Mutating a minibinder against a clostridial C_GCAxxG_C_C family protein

The target was a C_GCAxxG_C_C family protein from Clostridia: MTSDNIKELFIKGIDCSQVVAGAFSDELKLEPALLRKMGACFGGGMGRGETCGSYIAALMIIGLKYGHFSENDEKQKEVMKQKKDKFSKKFIEKYSSTMCRQLLGYDLSKPNEFNTALESGRLLSFCPQLTKDTIDILREVL

The starting design was a minibinder of 84 residues: GKEDIERYRKYKIKRVLKRLDKDEFEELLEKLRDKGVSQEVVDKVEIVRDNVGDEEKFEENFEKLLRAIKSLKEEKDVFVQVYQ

This is the structural model for those sequences.
């Protein structure tokens, strides 16, 4: 999946978090539509310029593959935590933040800032590449 | 590029006009008037919304709306007001 393909998905209304989540349907043996629905609420930093939707979706995928679900399962919890910490370290080394408005430089919850991010070309150049890099980093960790 | 920006704006405007309830739509019209959007564009927004139940007429009038917005150079003003 290329940055340009991801940009096309954005224009068609698929958010960054949905792209990341849907990219792992084969590995998880889950329906792509299910994974896209799970990612649906996190675009634009949860609609508030907060935590990057791509970052959140990567954590959801780690949880689906390595997450503990039984009471007192400290061994599985440690496995999940190690995968999460490795992913987070790689992401932060590359981007220095997990916050949508800090990564992009604009708060997309504010209509004038959204328009500026779009008109400047920043939104449709940076966020597709960030989304692609998130997928690539996640594949290195899984 | 500029073409991708235009495509994204088109998508957002169309989605909003299809999904607003009656009260939200009246608020949108008021905001457009308050920002000085031309009466021609405001009238076309109403026509597009009035035809939301007829896909063919909706699309036809939506294209007329987009042309009027572009001709009057109101793309930014309309986009900012419809963005939620």
């Amino acid at each position: 999946m290329t940055s340009d393909n991801i940009k096309e998905l954005f224009i068609k209304g698929i958010d960054c978090s949905q792209v990341v989540a849907g990219a792992f349907s084969d590995e998880l043996k889950l329906e792509p539509a299910l994974l896209r629905k799970m990612g649906a609420c996190f675009g634009g930093g949860m609609g508030r310029g907060e935590t990057c939707g791509s970052y959140i979706a990567a954590l959801m995928i780690i949880g689906l593959k390595y997450g503990h679900f039984s009471e007192n399962d400290e061994k599985q919890k440690e496995v999940m935590k190690q995968k999460k910490d490795k992913f987070s370290k790689k992401f932060i080394e590359k981007y220095s933040s997990t916050m949508c408005r800090q990564l992009l430089g604009y708060d997309l919850s504010k209509p004038n800032e959204f328009n500026t991010a779009l008109e400047s070309g920043r939104l449709l150049s940076f966020c597709p590449q960030l989304t692609k890099d998130t997928i690539d980093i996640l594949r290195e960790v899984l | 590029g500029k073409e991708d920006i235009e495509r994204y704006r088109k998508y957002k405007i169309k989605r909003v006009l299809k999904r607003l309830d009656k009260d939200e739509f009246e608020e949108l019209l008021e905001k457009l008037r308050d920002k000085g959007v031309s009466q021609e564009v405001v009238d076309k927004v109403e026509i597009v919304r009035d035809n939301v139940g007829d896909e063919e007429k909706f699309e036809e009038n939506f294209e007329k709306l987009l042309r009027a917005i572009k001709s009057l150079k109101e793309e930014k003003d309309v986009f900012v007001q419809v963005y939620q």

The site was mostly helical and joined two stretches of the target, Lys7 to Gly13 and Pro111 to Leu124. Phe10, Ile11, Phe114 and Leu118 offered hydrophobic surface, while Lys7, Glu8, Asn115 and Glu119 offered charged and polar partners. The binder met them with its first and fifth helices.

Every structure and outcome here was computed, with each effect judged from a predicted interface and nothing measured in a lab. Each trial began from the best design so far, the working design, and was compared with it.

The first trial paired I5A with R7K, and predicted affinity stayed about level. The binder's Ile5 had rested against the target's Leu118 and Glu119, whereas alanine reached only Leu118. Lysine preserved arginine's salt bridge to target Glu8 and its packing on Ile11, suggesting that either positive side chain could serve. The pose shifted, and neither mutation was kept.

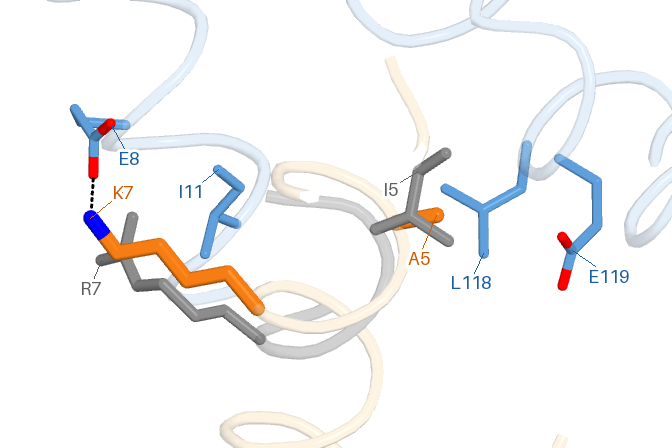
I5A and R7K, with old side chains in gray, new ones in orange, and the target's Glu8, Ile11, Leu118 and Glu119 in blue. Throughout, dashed lines are the polar contacts of just the one model drawn; the discussion ignores those that don't recur across predictions.

With I5H and R7D, the modelled interface deteriorated sharply. The binder could no longer be placed reliably. Aspartate would put a negative charge where arginine had paired with the target's Glu8, so repulsion was a plausible cause, although the histidine may have contributed.

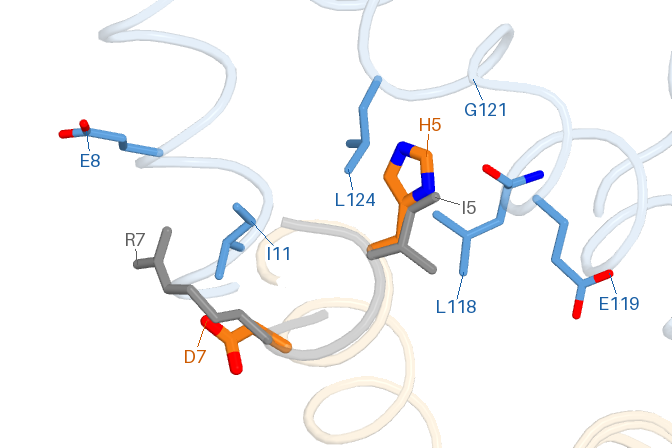
I5H and R7D near the target's Glu8, Ile11, Leu118 and Glu119.

V80W was predicted to be harmless, though no improvement. The binder's Val80 had packed against the target's Asn115, and the much larger tryptophan only grazed Asn115 and Glu119. New contacts elsewhere, including binder Gln84 against target Pro111 and Phe114, brought no net benefit, so valine stayed.

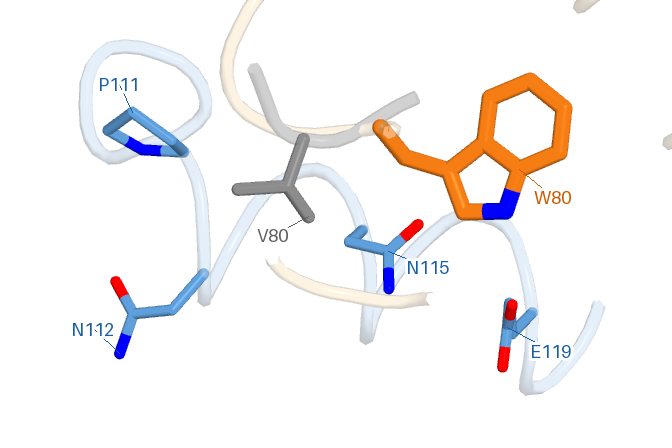
V80W with the target's Pro111, Asn112, Asn115 and Glu119.

F79L left the modelled interface about as good as before. The binder's Phe79 had lain against the target's Asn115 and Leu118, while leucine just brushed Asn115. That ring's packing therefore seemed dispensable, but the working design was unchanged.

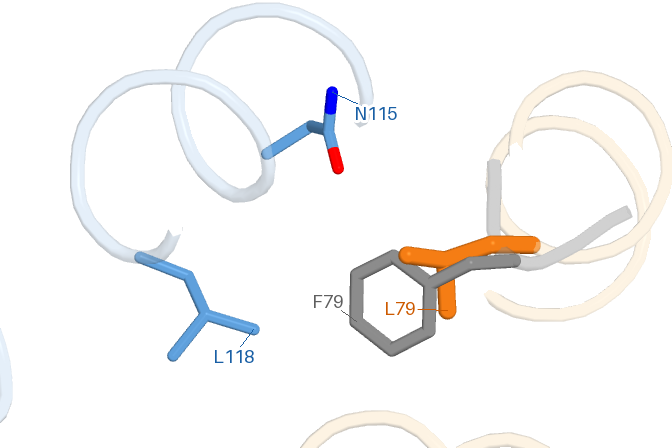
F79L beside the target's Asn115 and Leu118.

Next came R7N, which was predicted to be harmful. No dependable pose emerged. Asparagine is short and neutral, and presumably could not replace arginine's salt bridge to the target's Glu8 or its reach across Ile11.

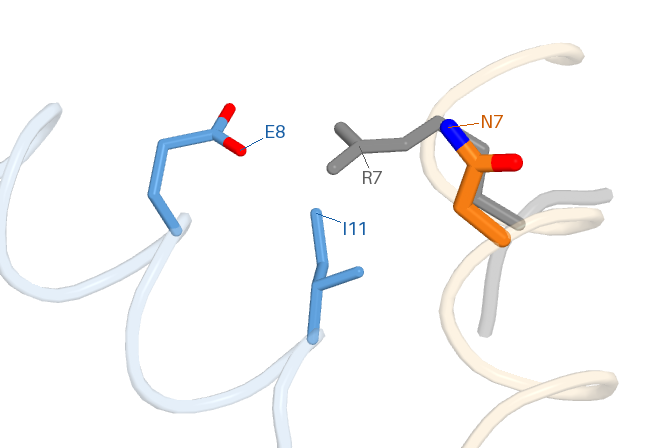
R7N with the target's Glu8 and Ile11.

The variant with D4M and Y8I was expected to be a much weaker binder. Its placement was uncertain. The binder's Asp4 had formed a salt bridge with target Lys7, and its Tyr8 had nestled among target Phe10, Ile11, Phe114 and Leu118. Losing either the charge or the broad ring could have been responsible.

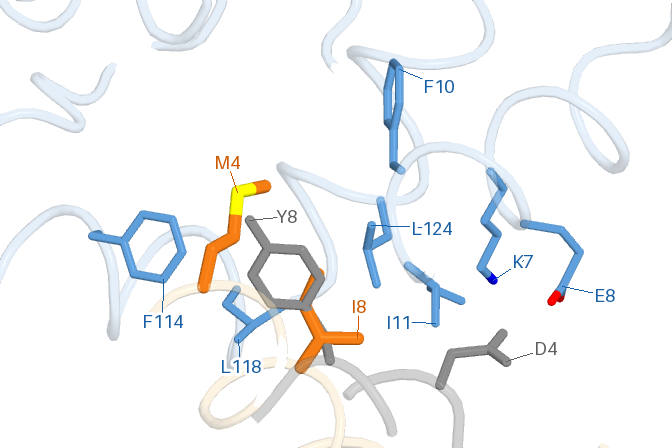
D4M and Y8I among the target's Lys7, Phe10, Ile11, Phe114 and Leu118.

When D4L was combined with Y8D, predicted affinity fell steeply. There was no trustworthy pose to inspect. Burying aspartate in the hydrophobic patch that tyrosine had covered would probably be costly, and leucine could not pair with the target's Lys7.

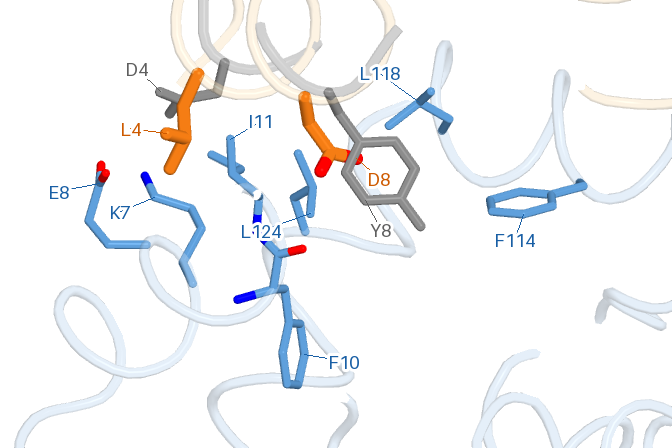
D4L and Y8D, laid onto the working design's pose, with the target's Lys7, Phe10, Ile11, Phe114 and Leu118.

D4L with Y8V was predicted to be very harmful. Again the binder found no clear position. Valine is hydrophobic but far smaller than tyrosine, hinting that greasiness alone was insufficient, though the simultaneous loss of the binder's Asp4 clouded that reading.

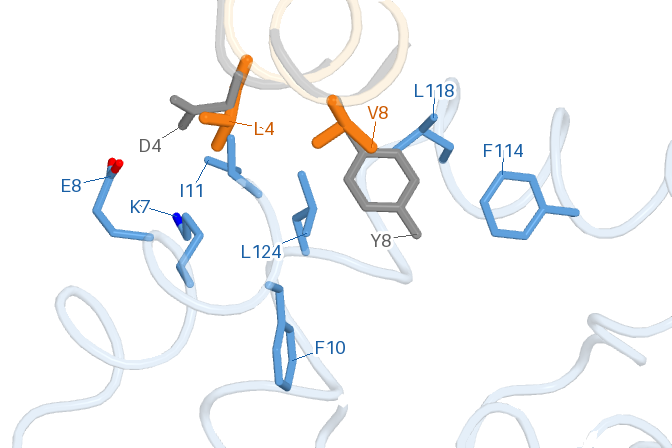
D4L and Y8V near the target's Lys7, Phe10, Ile11, Phe114 and Leu118.

With D4S alone, the modelled interface deteriorated. The pose became unreliable. The binder's Asp4 had sat near the like charge of target Glu8, yet removing the acid did not help. Its salt bridge to target Lys7 apparently outweighed that repulsion.

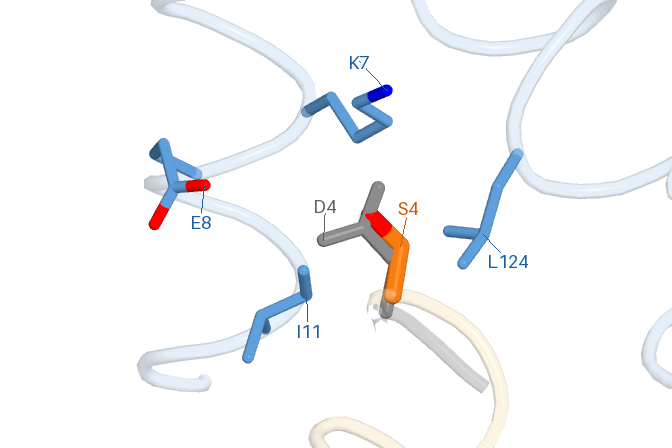
D4S with the target's Lys7, Glu8 and Ile11.

The R7W variant was expected to be a far weaker binder. It had no well-defined pose. Tryptophan offered ample hydrophobic surface for the target's Ile11 but no charge for Glu8, and its rigid bulk may also have been hard to accommodate.

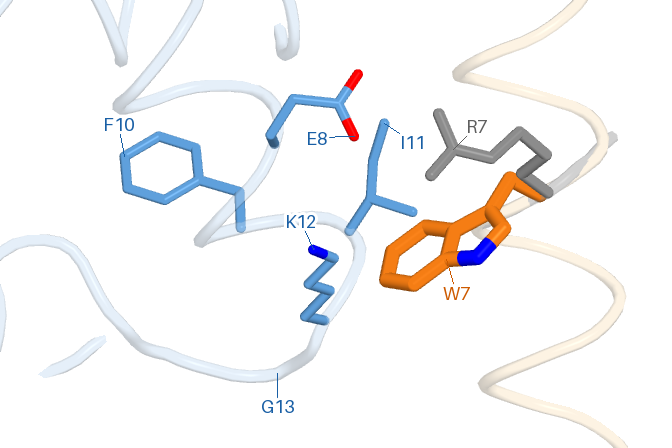
R7W, laid onto the working design's pose, with the target's Glu8, Phe10, Ile11, Lys12 and Gly13.

F79Y was tried next, and predicted affinity rose. Where phenylalanine had packed on the target's Asn115 and Leu118, tyrosine only skimmed Asn115 and Glu119. However, binder Val80 gained contact with target Pro111 and Asn112, and binder Tyr83 with target Asn115. The added hydroxyl may have suited this polar edge and let the fifth helix settle differently. This variant became the working design.

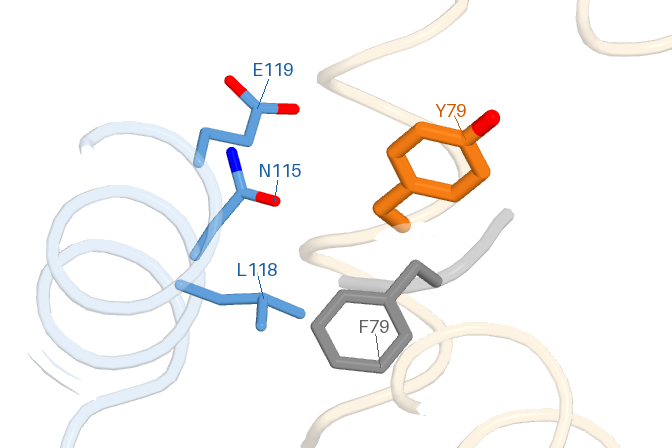
F79Y beside the target's Asn115, Leu118 and Glu119.

K12F together with Y79W was predicted to be helpful. The binder's Lys12 had leaned on the target's Phe114, which phenylalanine touched only lightly, and tryptophan kept just a glancing contact with target Asn115. Elsewhere, binder Arg9 picked up a hydrogen bond to target Asn115 and packing on Leu118, binder Tyr11 traded target Gly13 for Ile11, and binder Tyr83 left target Pro111. The benefit may thus have been indirect, and could not be assigned to either mutation. Both were carried forward.

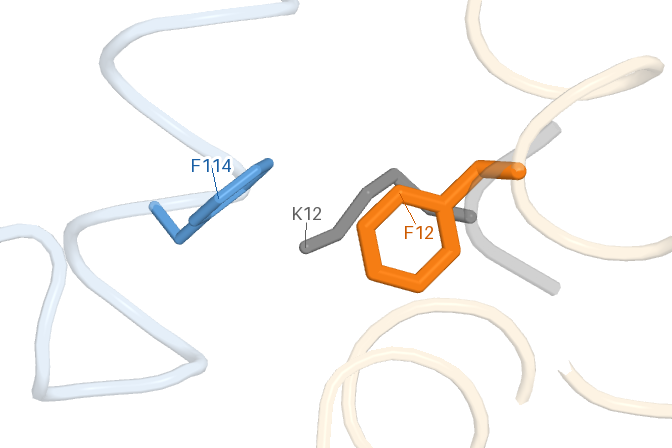
K12F next to the target's Phe114.

With Y8S and R9N, predicted affinity fell a long way. No reliable pose remained. In the working design, Tyr8 had covered the target's hydrophobic patch out to Leu124, while Arg9 had hydrogen-bonded to target Asn115 and formed a salt bridge with Glu119. The short, neutral replacements probably gave up both kinds of interaction.

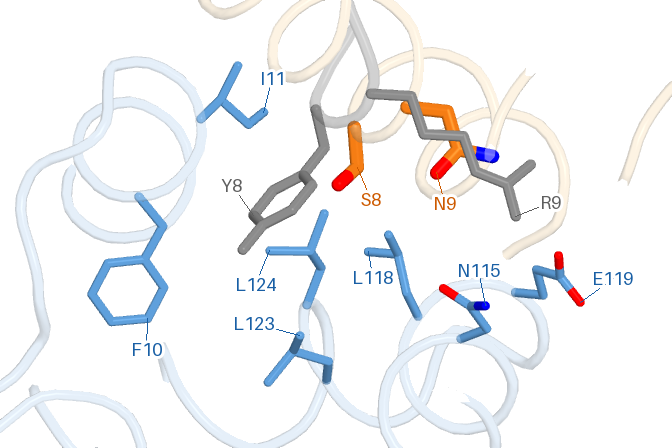
Y8S and R9N with the target's Phe10, Ile11, Asn115, Leu118, Glu119 and Leu124.

The variant with E6N and K22E was expected to be a stronger binder. Neither position, in the first and second helices respectively, made lasting contact with the target before or after. Binder Tyr11 gained packing on target Lys12, while binder Asp4 and Arg9 lost packing on target Lys7 and Leu118 respectively. These contacts did not explain the gain. Both mutations joined the working design.

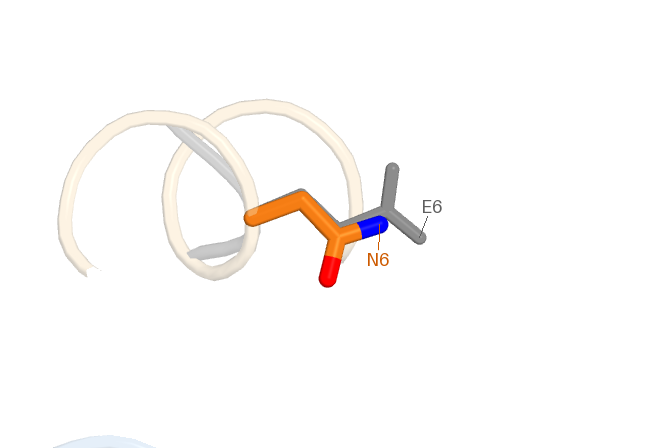
E6N, with no target residue near enough to be drawn.

R7Q with R9N was predicted to be harmful. The arginines' salt bridges to the target's Glu8 and Glu119 disappeared, along with the hydrogen bond to Asn115. Glutamine scarcely reached target Ile11, and asparagine merely brushed Leu118 and Glu119. The binder's Lys2 took up a salt bridge with target Glu119, evidently without making up the loss.

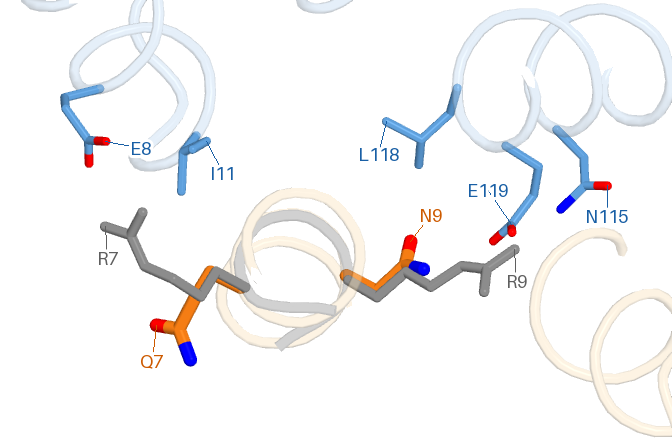
R7Q and R9N near the target's Glu8, Ile11, Asn115, Leu118 and Glu119.

After I5V and Y8N, the modelled interface deteriorated greatly. Valine kept the target's Leu118 but lost Glu119. Asparagine held on to target Ile11 and Leu118 but lost Phe10, Phe114 and Leu124. Since alanine had been tolerated at binder position 5 in an earlier pairing, the missing tyrosine ring was the likelier cause.

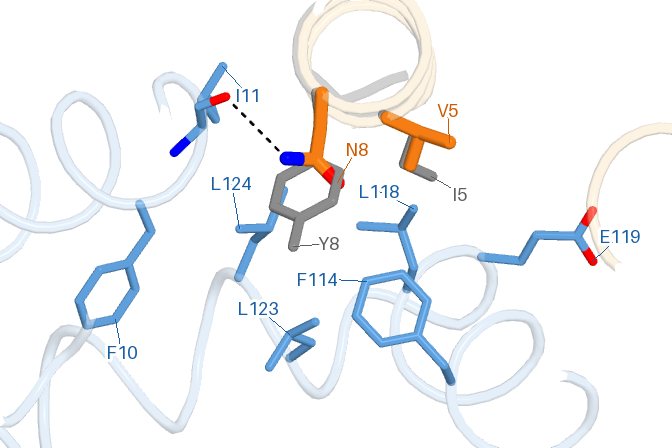
I5V and Y8N among the target's Phe10, Ile11, Phe114, Leu118, Glu119 and Leu124.

With Y11R, predicted affinity fell. The binder's Tyr11 had lain across the target's Ile11 and Lys12. Arginine instead hydrogen-bonded to the backbone of target Phe10 and Ile11 and rested on Lys12 and Gly13, while binder Arg9 lost its hydrogen bond to target Asn115. New hydrogen bonds must compete with water, and these perhaps did not repay what was lost.

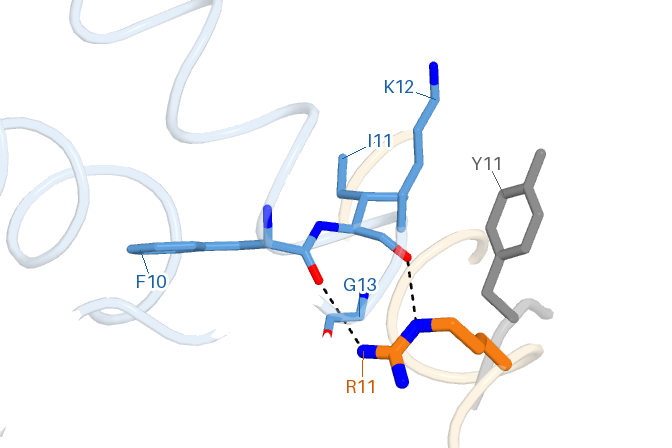
Y11R with the target's Phe10, Ile11, Lys12 and Gly13.

The variant carrying R7H and R15S was expected to be a much weaker binder. Histidine, shorter than arginine and mostly uncharged, lost the salt bridge to the target's Glu8 and hardly met Ile11. Serine gave up binder Arg15's faint contacts with target Ile11, Lys12 and Gly13. The result fitted a need for positive charge at position 7, though R15S may have added to the damage.

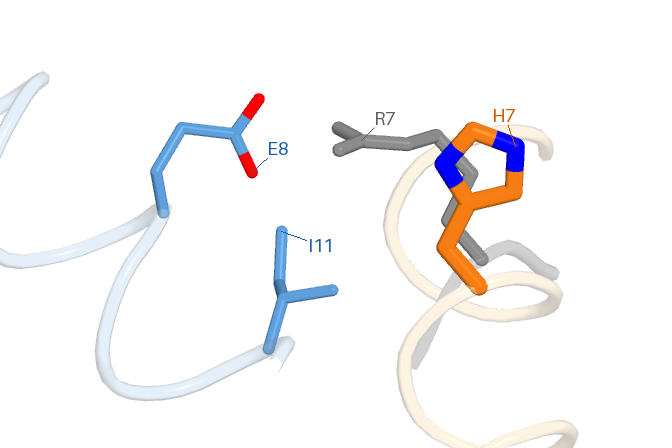
R7H beside the target's Glu8 and Ile11.

Y83D was predicted to be harmful. The binder's Tyr83 had packed against the target's Phe114 and Asn115, whereas aspartate sat against Pro111 and Phe114. A small charged group was probably a poor partner for those nonpolar rings. Binder Tyr11 also lost touch with target Lys12, and the mutation was dropped.

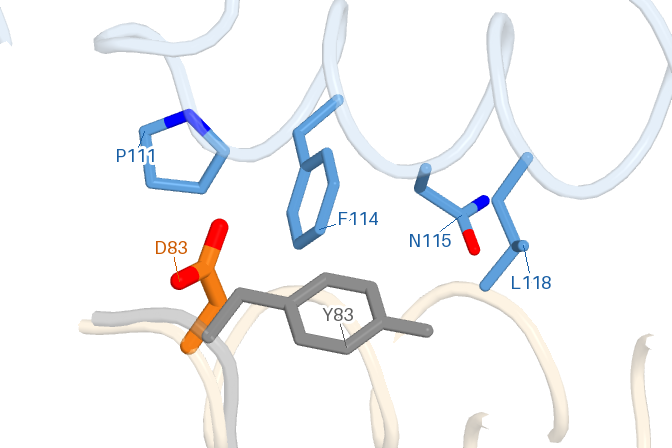
Y83D with the target's Pro111, Phe114, Asn115 and Leu118.

The best design overall came from the fourteenth trial and was expected to be a far stronger binder than the start, with a confidently modelled interface. It carried E6N, K12F, K22E and F79W, the last reached by way of tyrosine: GKEDINRYRKYFIKRVLKRLDEDEFEELLEKLRDKGVSQEVVDKVEIVRDNVGDEEKFEENFEKLLRAIKSLKEEKDVWVQVYQ

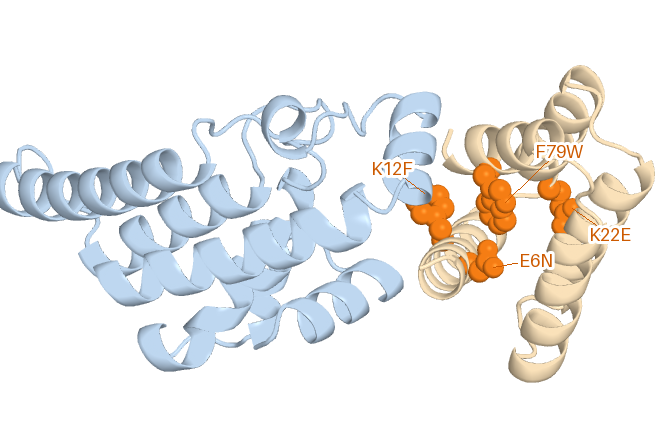
The whole final complex, with the target in pale blue, the binder in pale orange and the side chains that differ from the start as orange spheres.

For this target, the predictions favored a helix that set an aromatic ring on the hydrophobic patch and flanked it with complementary charges. The binder's Tyr8 supplied the ring, against target Phe10, Ile11, Phe114, Leu118 and Leu124. Every smaller replacement fared badly, although always alongside another mutation. Around it, the predictions favored an acid at binder position 4 for target Lys7, a long positive side chain at position 7 for target Glu8 and, on evidence from paired mutations only, arginine at position 9 for target Asn115 and Glu119.

They also preferred tyrosine to the charged residues tried at binder positions 11 and 83. Positions 5, 79 and 80 appeared more forgiving, with position 79 favoring tyrosine, or tryptophan in company with binder Phe12. The changes to avoid, by these predictions, were breaking the salt bridges, shrinking the central ring, and putting a charge where an aromatic side chain had packed against the target.